Designing a nanobody against the Tn916 excisionase

The target is the excisionase of transposon Tn916, from Eubacteriales.

Target sequence: MTYPKKVMSLKELAEYTGLPKKYFIEAYRSQDNNFAWKMNPGASNSKIMFDTEEFDAWRLRKLKAEVSAMRRRGCGVA

Starting nanobody, numbered sequentially along the chain: QVQLVESGGGSVQPGESLRLSCQASGRSISGFNMAWYRQAPGKQRELVARITTSGGTYYGDSAWGRFTISRDNTRNTVYLQMTSLNVEDTAVYYCNGIDVSGSPGHSYQQYWGRGTQVTVSS

Modelled complex:
């Protein structure tokens, strides 16, 4: 996916993609989050920033994991 | 199991430079995204600079144009070169590391150093 900036806030991403803020909050909270960080750790109102390249890589890894799980169930698709 | 120890802090006058170092031990930082944060008295801890495993950098507004983050994976060290220091840069500076290597057991764990004091005063 092509993003207008290399680093975008959660708010900017929600506006740009049209996806709900909840989607990005859940991505931030994932155990394998290597793409998002708080600007002010410990603050309740901290902005959450995303590295868009790392975020897309993370999304692709999740998709590949889903496809691999389908193949292990014997769906017949390589 | 990973320890981060900051050094290079001290007292300087406005306009001077300092170089902070963050020495990691326990594991190689080659698989870590590293960052410097700072906290001034009465203020929230804020991002100063971030560097990824691939060398990509991001700077907070307070550091723009004056500070440079770098890493030396062979020395297991992250640096913050600070120039044109002013009084508002007075803070405790913290090294931060996030394990993104995918190591078994505790992937994506976050580590903090105890901080090093930087004081800028005339």
């Amino acid at each position: 996916m092509t993003y207008p900036k290399k680093v975008m806030s959660l708010k900017e991403l929600a506006e740009y993609t049209g996806l709900p803020k909840k989607y990005f909050i859940e991505a931030y909270r994932s155990q394998d989050n290597n793409f998002a960080w708080k600007m002010n750790p410990g603050a309740s109102n901290s902005k959450i920033m995303f590295d868009t390249e790392e975020f897309d890589a993370w999304r692709l890894r999740k998709l590949k994991a889903e496809v691999s799980a389908m193949r292990r169930r014997g769906c017949g698709v390589a | 199991q990973v320890q981060l120890v900051e050094s290079g802090g001290g007292s300087v006058q406005p306009g001077e430079s300092l170089r902070l170092s963050c020495q990691a031990s326990g594991r190689s930082i080659s698989g870590f995204n590293m960052a410097w944060y700072r906290q001034a008295p009465g203020k929230q801890r804020e991002l100063v600079a971030r560097i990824t495993t691939s060398g990509g950098t991001y700077y907070g507004d307070s550091a723009w144009g004056r500070f440079t983050i770098s890493r030396d994976n062979t020395r297991n060290t992250v640096y913050l070169q600070m120039t044109s220091l002013n009084v508002e840069d007075t803070a405790v500076y913290y090294c931060n590391g996030i394990d993104v290597s995918g190591s078994p057991g505790h992937s994506y764990q976050q580590y903090w150093g105890r901080g090093t004091q930087v004081t800028v005063s005339s």

All structures and outcomes here are computed rather than measured, and real binding may differ.

1. Changing the binder from R to V at position 50 and Y to R at position 108 gives a large predicted loss against the starting design, our first baseline. R50, in CDR2, lies against target W37, while Y108, in CDR3, covers the target loop from Q31 to N34. The candidate has no reliable pose, so either substitution could be responsible.

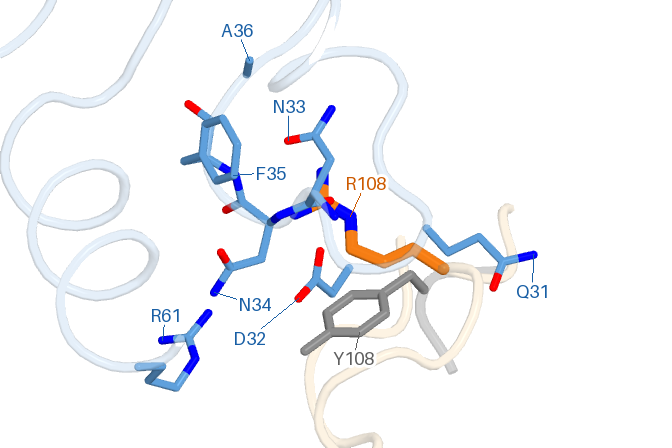
Y to R at position 108, overlaid on the baseline pose near target Q31 to A36, with the old side chain gray, the new one orange and target residues blue. Throughout, dashed lines are the polar contacts of just the one model drawn; some don't hold up in repeat predictions, and the text doesn't count them.

2. Three CDR3 substitutions, H to G at position 106, S to Y at position 107 and Q to E at position 109, rank far worse than the baseline. Of the original residues, only S107 reaches the target, grazing Q31. The candidate cannot be placed with confidence, and such sparse contacts do not explain why.

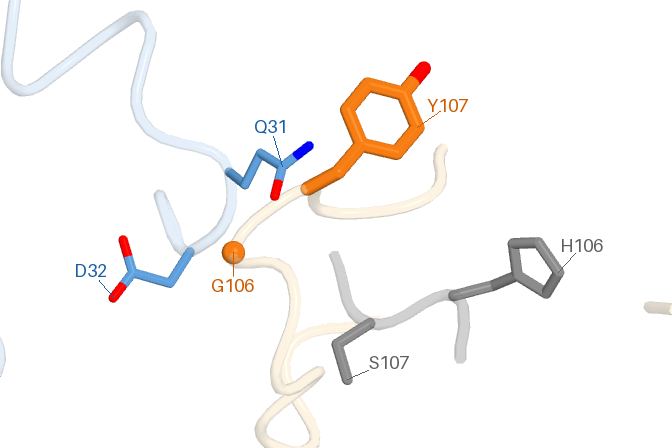
S to Y at position 107 and H to G at position 106, overlaid on the baseline pose near target Q31 and D32.

3. With T to S at positions 52 and 53 and H to S at position 106, predicted binding is much stronger. None of the old residues had a steady contact. In CDR2, S52 now hydrogen-bonds to E54 on a target helix and S53 brushes target N34, while S106 in CDR3 grazes target Q31. Binder R50 gains a salt bridge to E54 and a hydrogen bond to the N34 backbone, and binder N33 bonds to the backbone of target N33, although Y108 loses some packing. Serine keeps threonine's hydroxyl without its methyl group, which may let CDR2 settle closer. All three substitutions enter the baseline, and their contributions cannot be separated.

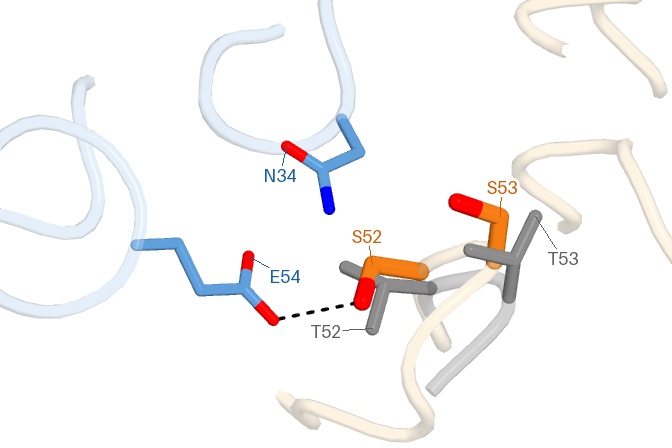
T to S at positions 52 and 53 near target N34 and E54, with the old binder overlaid on the new pose.

4. The candidate with N to V at position 33, R to F at position 50 and S to K at position 54 greatly underperforms in silico. The pose shifts: V33, in CDR1, meets target W37, F50 meets W37 and M39, and K54 trades serine's bond to target N34 for a salt bridge to target E54. Valine and phenylalanine cannot make the old side-chain hydrogen bonds to the target backbone, which may outweigh their new packing.

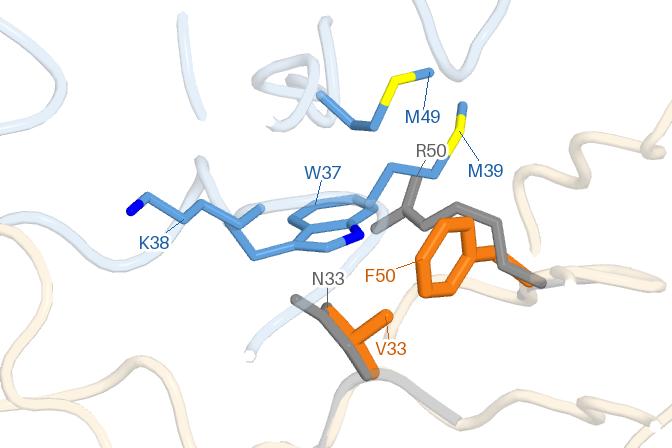
R to F at position 50 and N to V at position 33 near target W37 and M39, with the old binder overlaid on the new pose.

5. Combining N to F at position 33, S to T at position 52 and G to R at position 102 is computed to be highly unfavorable. No dependable pose emerges. Phenylalanine removes the amide that bonds to the backbone of target N33, threonine restores a methyl beside target E54, and arginine adds bulk where glycine skims target Q31 and D32. Any of these could matter.

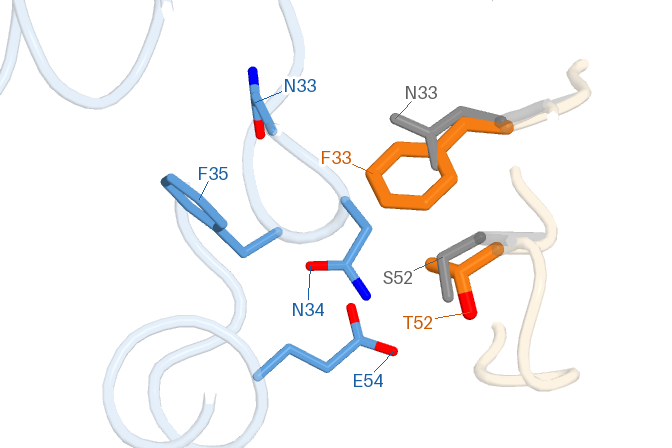
N to F at position 33 and S to T at position 52, overlaid on the baseline pose near target N33, N34 and E54.

6. Substituting R to W at position 50, Y to F at position 58 and V to N at position 100 makes predicted binding far weaker, with an uncertain pose. Tryptophan cannot reproduce the salt bridge to target E54. The CDR2 ring resting on target V7, W37 and M39 loses its hydroxyl, and the CDR3 valine lying along target D32 to N34 becomes polar.

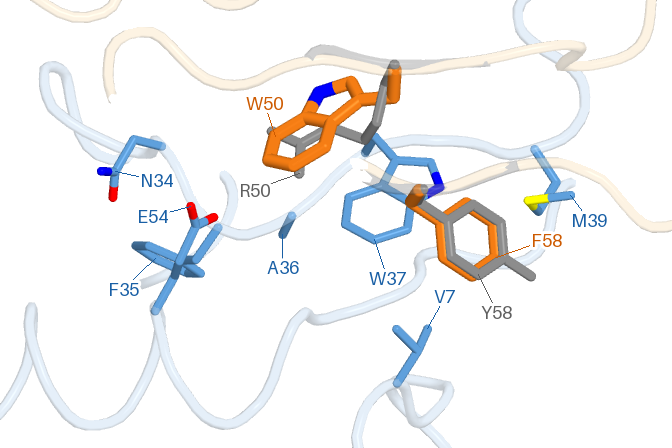
R to W at position 50 and Y to F at position 58, overlaid on the baseline pose near target V7, W37, M39 and E54.

7. Pairing S to N at position 53 with Q to E at position 110 yields a predicted gain. Where serine only brushed target N34, the longer asparagine makes a hydrogen bond. Binder S54 gives up its own bond to N34, and Y108 leaves target Q31. Position 110, in CDR3, has no steady contact before or after, so N53 is the likelier contributor, though an effect of the added charge is not excluded. Both are carried forward.

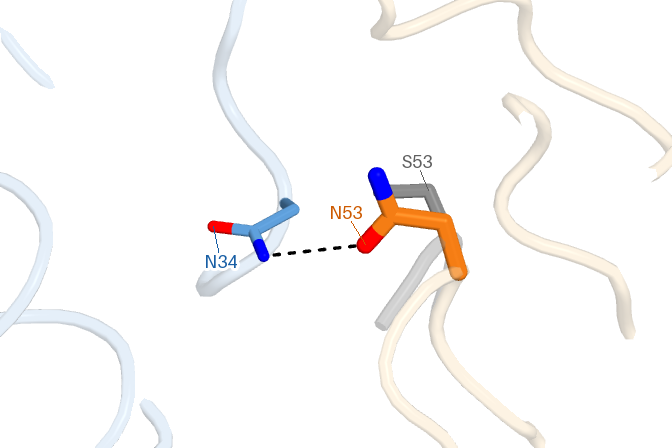
S to N at position 53 beside target N34.

8. Against this new baseline, N to S at position 33 with N to Y at position 53 ranks far worse. Both asparagines hydrogen-bond to the target loop at N33 and N34. Serine may be too short and tyrosine too bulky to do likewise, but there is no trustworthy pose to check.

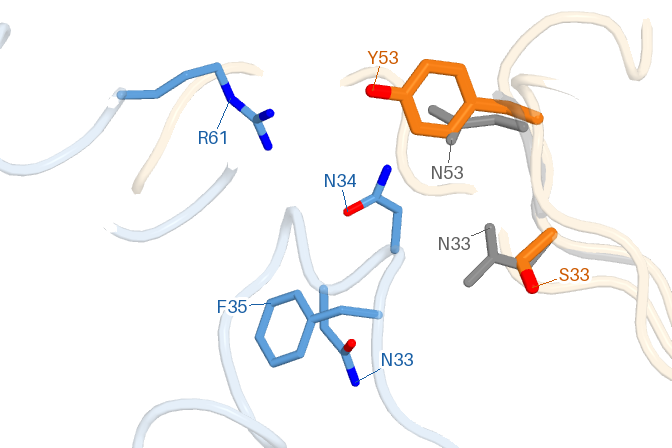
N to Y at position 53 and N to S at position 33, overlaid on the baseline pose near target N33, N34 and F35.

9. Together, R to H at position 50, Y to W at position 58 and G to A at position 102 bring a large predicted loss. Histidine, shorter and mostly neutral, is unlikely to bridge to target E54 as arginine does. The other substitutions add volume beside the target's V7, W37 and M39 patch and its Q31 and D32. The new contacts remain unresolved.

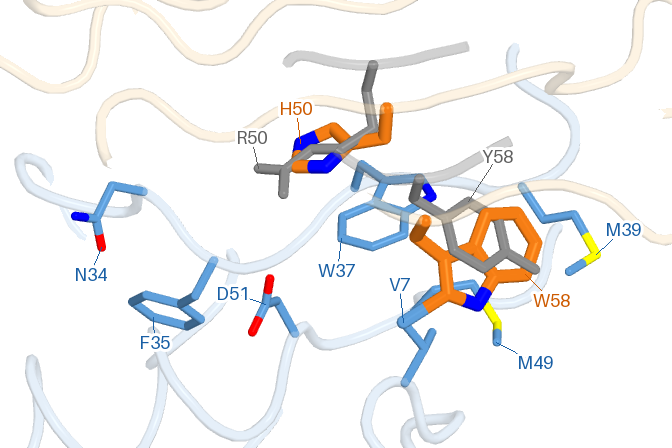
Y to W at position 58 and R to H at position 50 near target V7, N34, W37 and M39.

10. For S to H at position 54 with Y to L at position 58, predicted binding is much weaker. In the baseline, S54 hydrogen-bonds to target E54 and Y58 covers target V7, W37 and M39. Leucine is hydrophobic but lacks a broad, flat face. That may matter, although the doubtful pose and accompanying histidine leave the cause open.

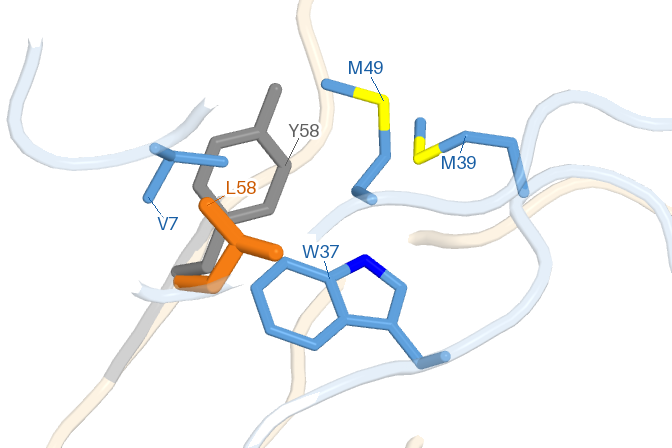
Y to L at position 58, overlaid on the baseline pose near target V7, W37 and M39.

11. The pair Y to D at position 58 and S to P at position 106 is computed to be very unfavorable, leaving no convincing pose. Aspartate would put a charge against the nonpolar patch that tyrosine covers. Proline restricts the main chain and could disrupt the hydrogen bond from the S106 backbone to target Q31.

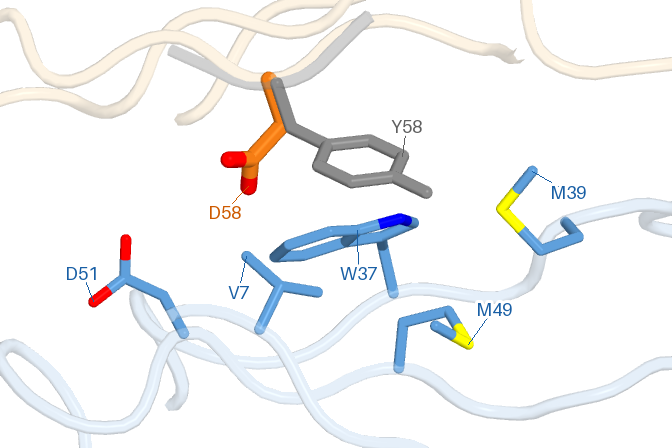
Y to D at position 58, overlaid on the baseline pose near target V7, W37, M39 and D51.

12. A candidate carrying R to H at position 50, S to M at position 52 and S to K at position 54 underperforms in silico by a wide margin. H50 still touches target W37 but lacks arginine's bonds to N34 and E54, and M52 replaces a hydrogen bond to E54 with glancing contacts. Binder N33 loses its hold on the target loop, and L47 leaves W37. A salt bridge from K54 to target E54 apparently cannot compensate.

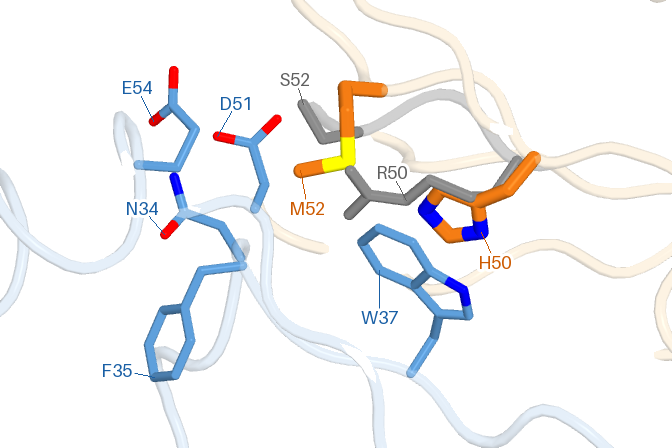
R to H at position 50 and S to M at position 52 near target N34, W37 and E54.

13. Introducing S to R at positions 52 and 54 and Y to S at position 108 produces a large predicted loss. Yet R52 forms salt bridges with target D51, E53 and E54, and S108, replacing a disengaged tyrosine, bonds to target Q31 and N33. Against this, position 54 loses its contact with E54, binder N33 shifts its hydrogen bond, and R50 releases the target N34 backbone. The original network may be worth more than exposed charge pairs, which compete with water.

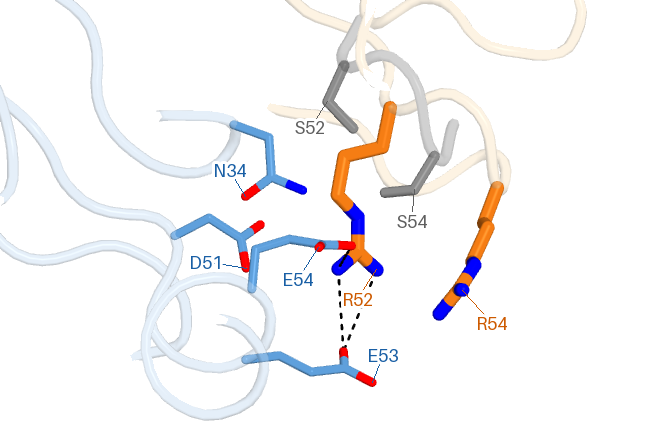
S to R at positions 52 and 54 near target N34, D51, E53 and E54.

14. With N to K at position 33, G to E at position 56 and G to F at position 102, the candidate ranks far worse and has no settled pose. Lysine removes the short amide bonded to the backbone of target N33. Both glycines lie close to acidic target residues, so E56 might repel E54, and F102 might crowd D32.

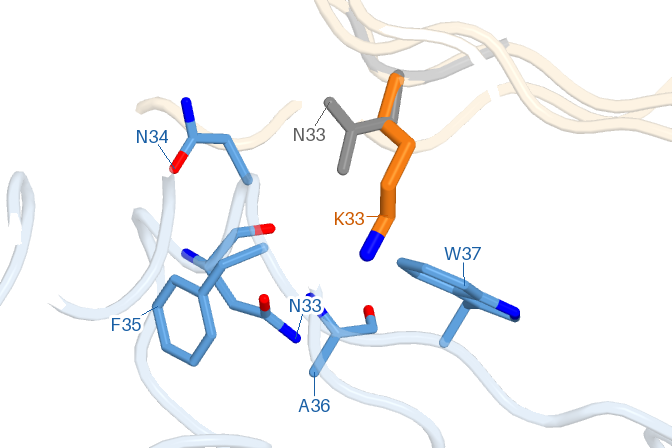
N to K at position 33, overlaid on the baseline pose near target N33 to W37.

15. Changing N to Y at position 33, V to L at position 100 and Y to F at position 108 leaves predicted binding far weaker. Binder N33 and V100 both fit against target N33 and N34, whereas Y108 has no steady contact. Larger side chains may crowd that loop, though the candidate's placement is too uncertain to tell.

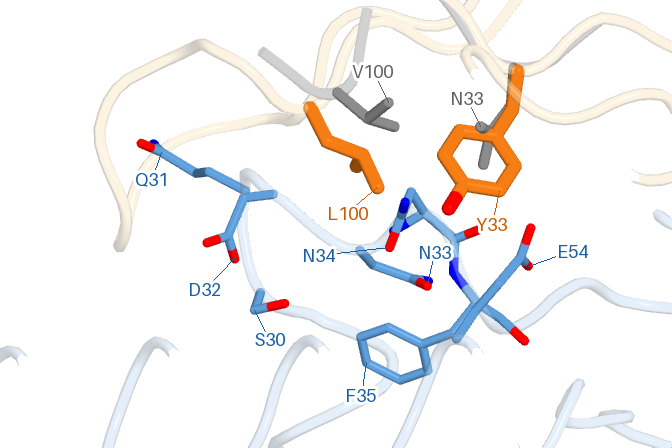
V to L at position 100 and N to Y at position 33, overlaid on the baseline pose near target S30 to F35.

16. The combination of R to Y at position 50 and S to Y at position 54 is computed to be strongly unfavorable. Both original residues engage target E54, by a salt bridge and a hydrogen bond respectively. No reliable pose is found, plausibly because bulky, neutral rings cannot rebuild that arrangement.

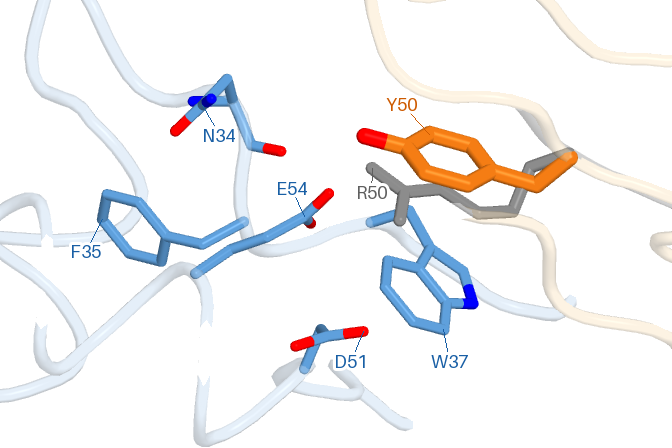
R to Y at position 50, overlaid on the baseline pose near target N34, W37 and E54.

17. Substituting R to N at position 50, D to E at position 99 and S to Y at position 106 gives a large predicted loss. In an altered pose, N50 bonds to the target A36 backbone in place of arginine's contacts with N34, W37 and E54. E99 loses a faint contact with target Q31, and Y106 engages target R29 instead of Q31. These new bonds seem a poor exchange.

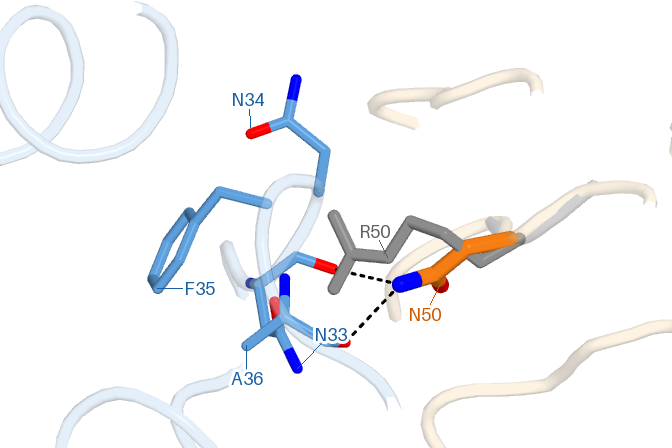
R to N at position 50 near target N33 to A36, with the old binder overlaid on the new pose.

18. The candidate with S to K at position 54 and G to L at position 56 ranks about the same as the baseline. K54 replaces a hydrogen bond to target E54 with a salt bridge, and L56 reaches target K6 and D51, where glycine only grazed E54. Binder Y58 and Y108 gain packing while N33 and L47 lose some, so the changes may cancel. Neither substitution is kept. Lysine's tolerance here suggests that candidates 4 and 12 suffer mainly from their other substitutions.

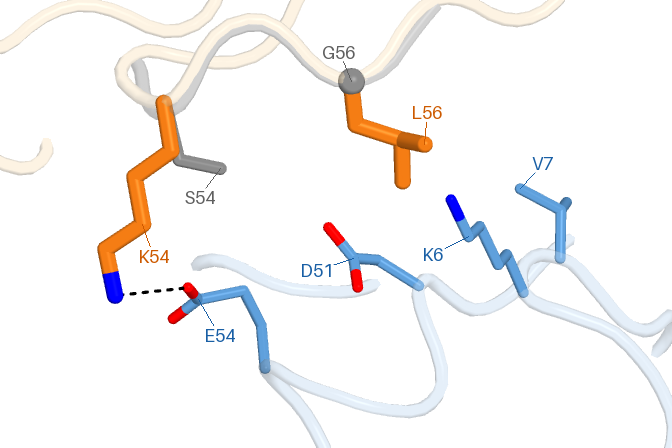
G to L at position 56 and S to K at position 54 near target K6, D51 and E54, with the old binder overlaid on the new pose.

The best design overall is candidate 7, which ranks far better than the start and has a confidently predicted interface. It carries T to S at position 52, T to N at position 53, H to S at position 106 and Q to E at position 110.

Final sequence: QVQLVESGGGSVQPGESLRLSCQASGRSISGFNMAWYRQAPGKQRELVARISNSGGTYYGDSAWGRFTISRDNTRNTVYLQMTSLNVEDTAVYYCNGIDVSGSPGSSYQEYWGRGTQVTVSS

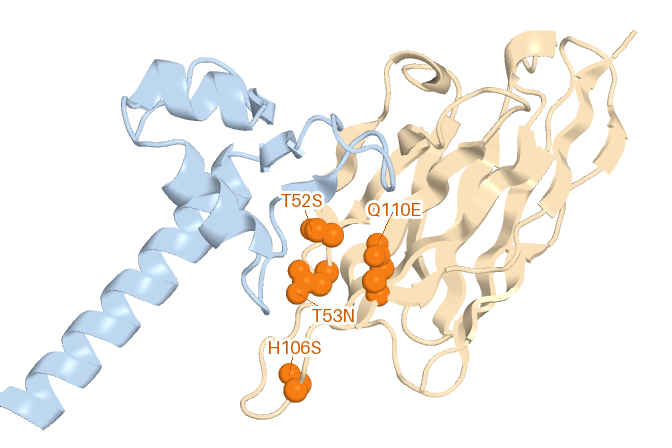
The final complex, with the target pale blue, the binder pale orange and side chains that differ from the start as orange spheres.

The predictions favor a binder with a compact polar network around target N34 and E54. Arginine at binder position 50 appears central, combining packing on W37, a hydrogen bond to the N34 backbone and a salt bridge to E54. Small hydrogen-bonding side chains suit its surroundings: serines at 52 and 54 for E54, and asparagines at 33 and 53 for the target loop. Position 54 also accepts lysine, at least alongside leucine at 56.

The favored design keeps tyrosine at 58 over target V7, W37 and M39, valine at 100 along target D32 to N34, and serine at 106, whose backbone bonds to target Q31. Framework residues Y37, R45, L47 and W112 hold the target stretch from W37 to P41, though alternatives there are untested.

The predictions argue against replacing binder R50, N33 or Y58, and against enlarging positions 52, 100 or 102. Every such candidate ranks far worse, although each carries several substitutions, so the individual preferences remain inferences. They favor preserving the hydrogen bonds to this target's loop and helix over adding bulk or extra salt bridges at their expense.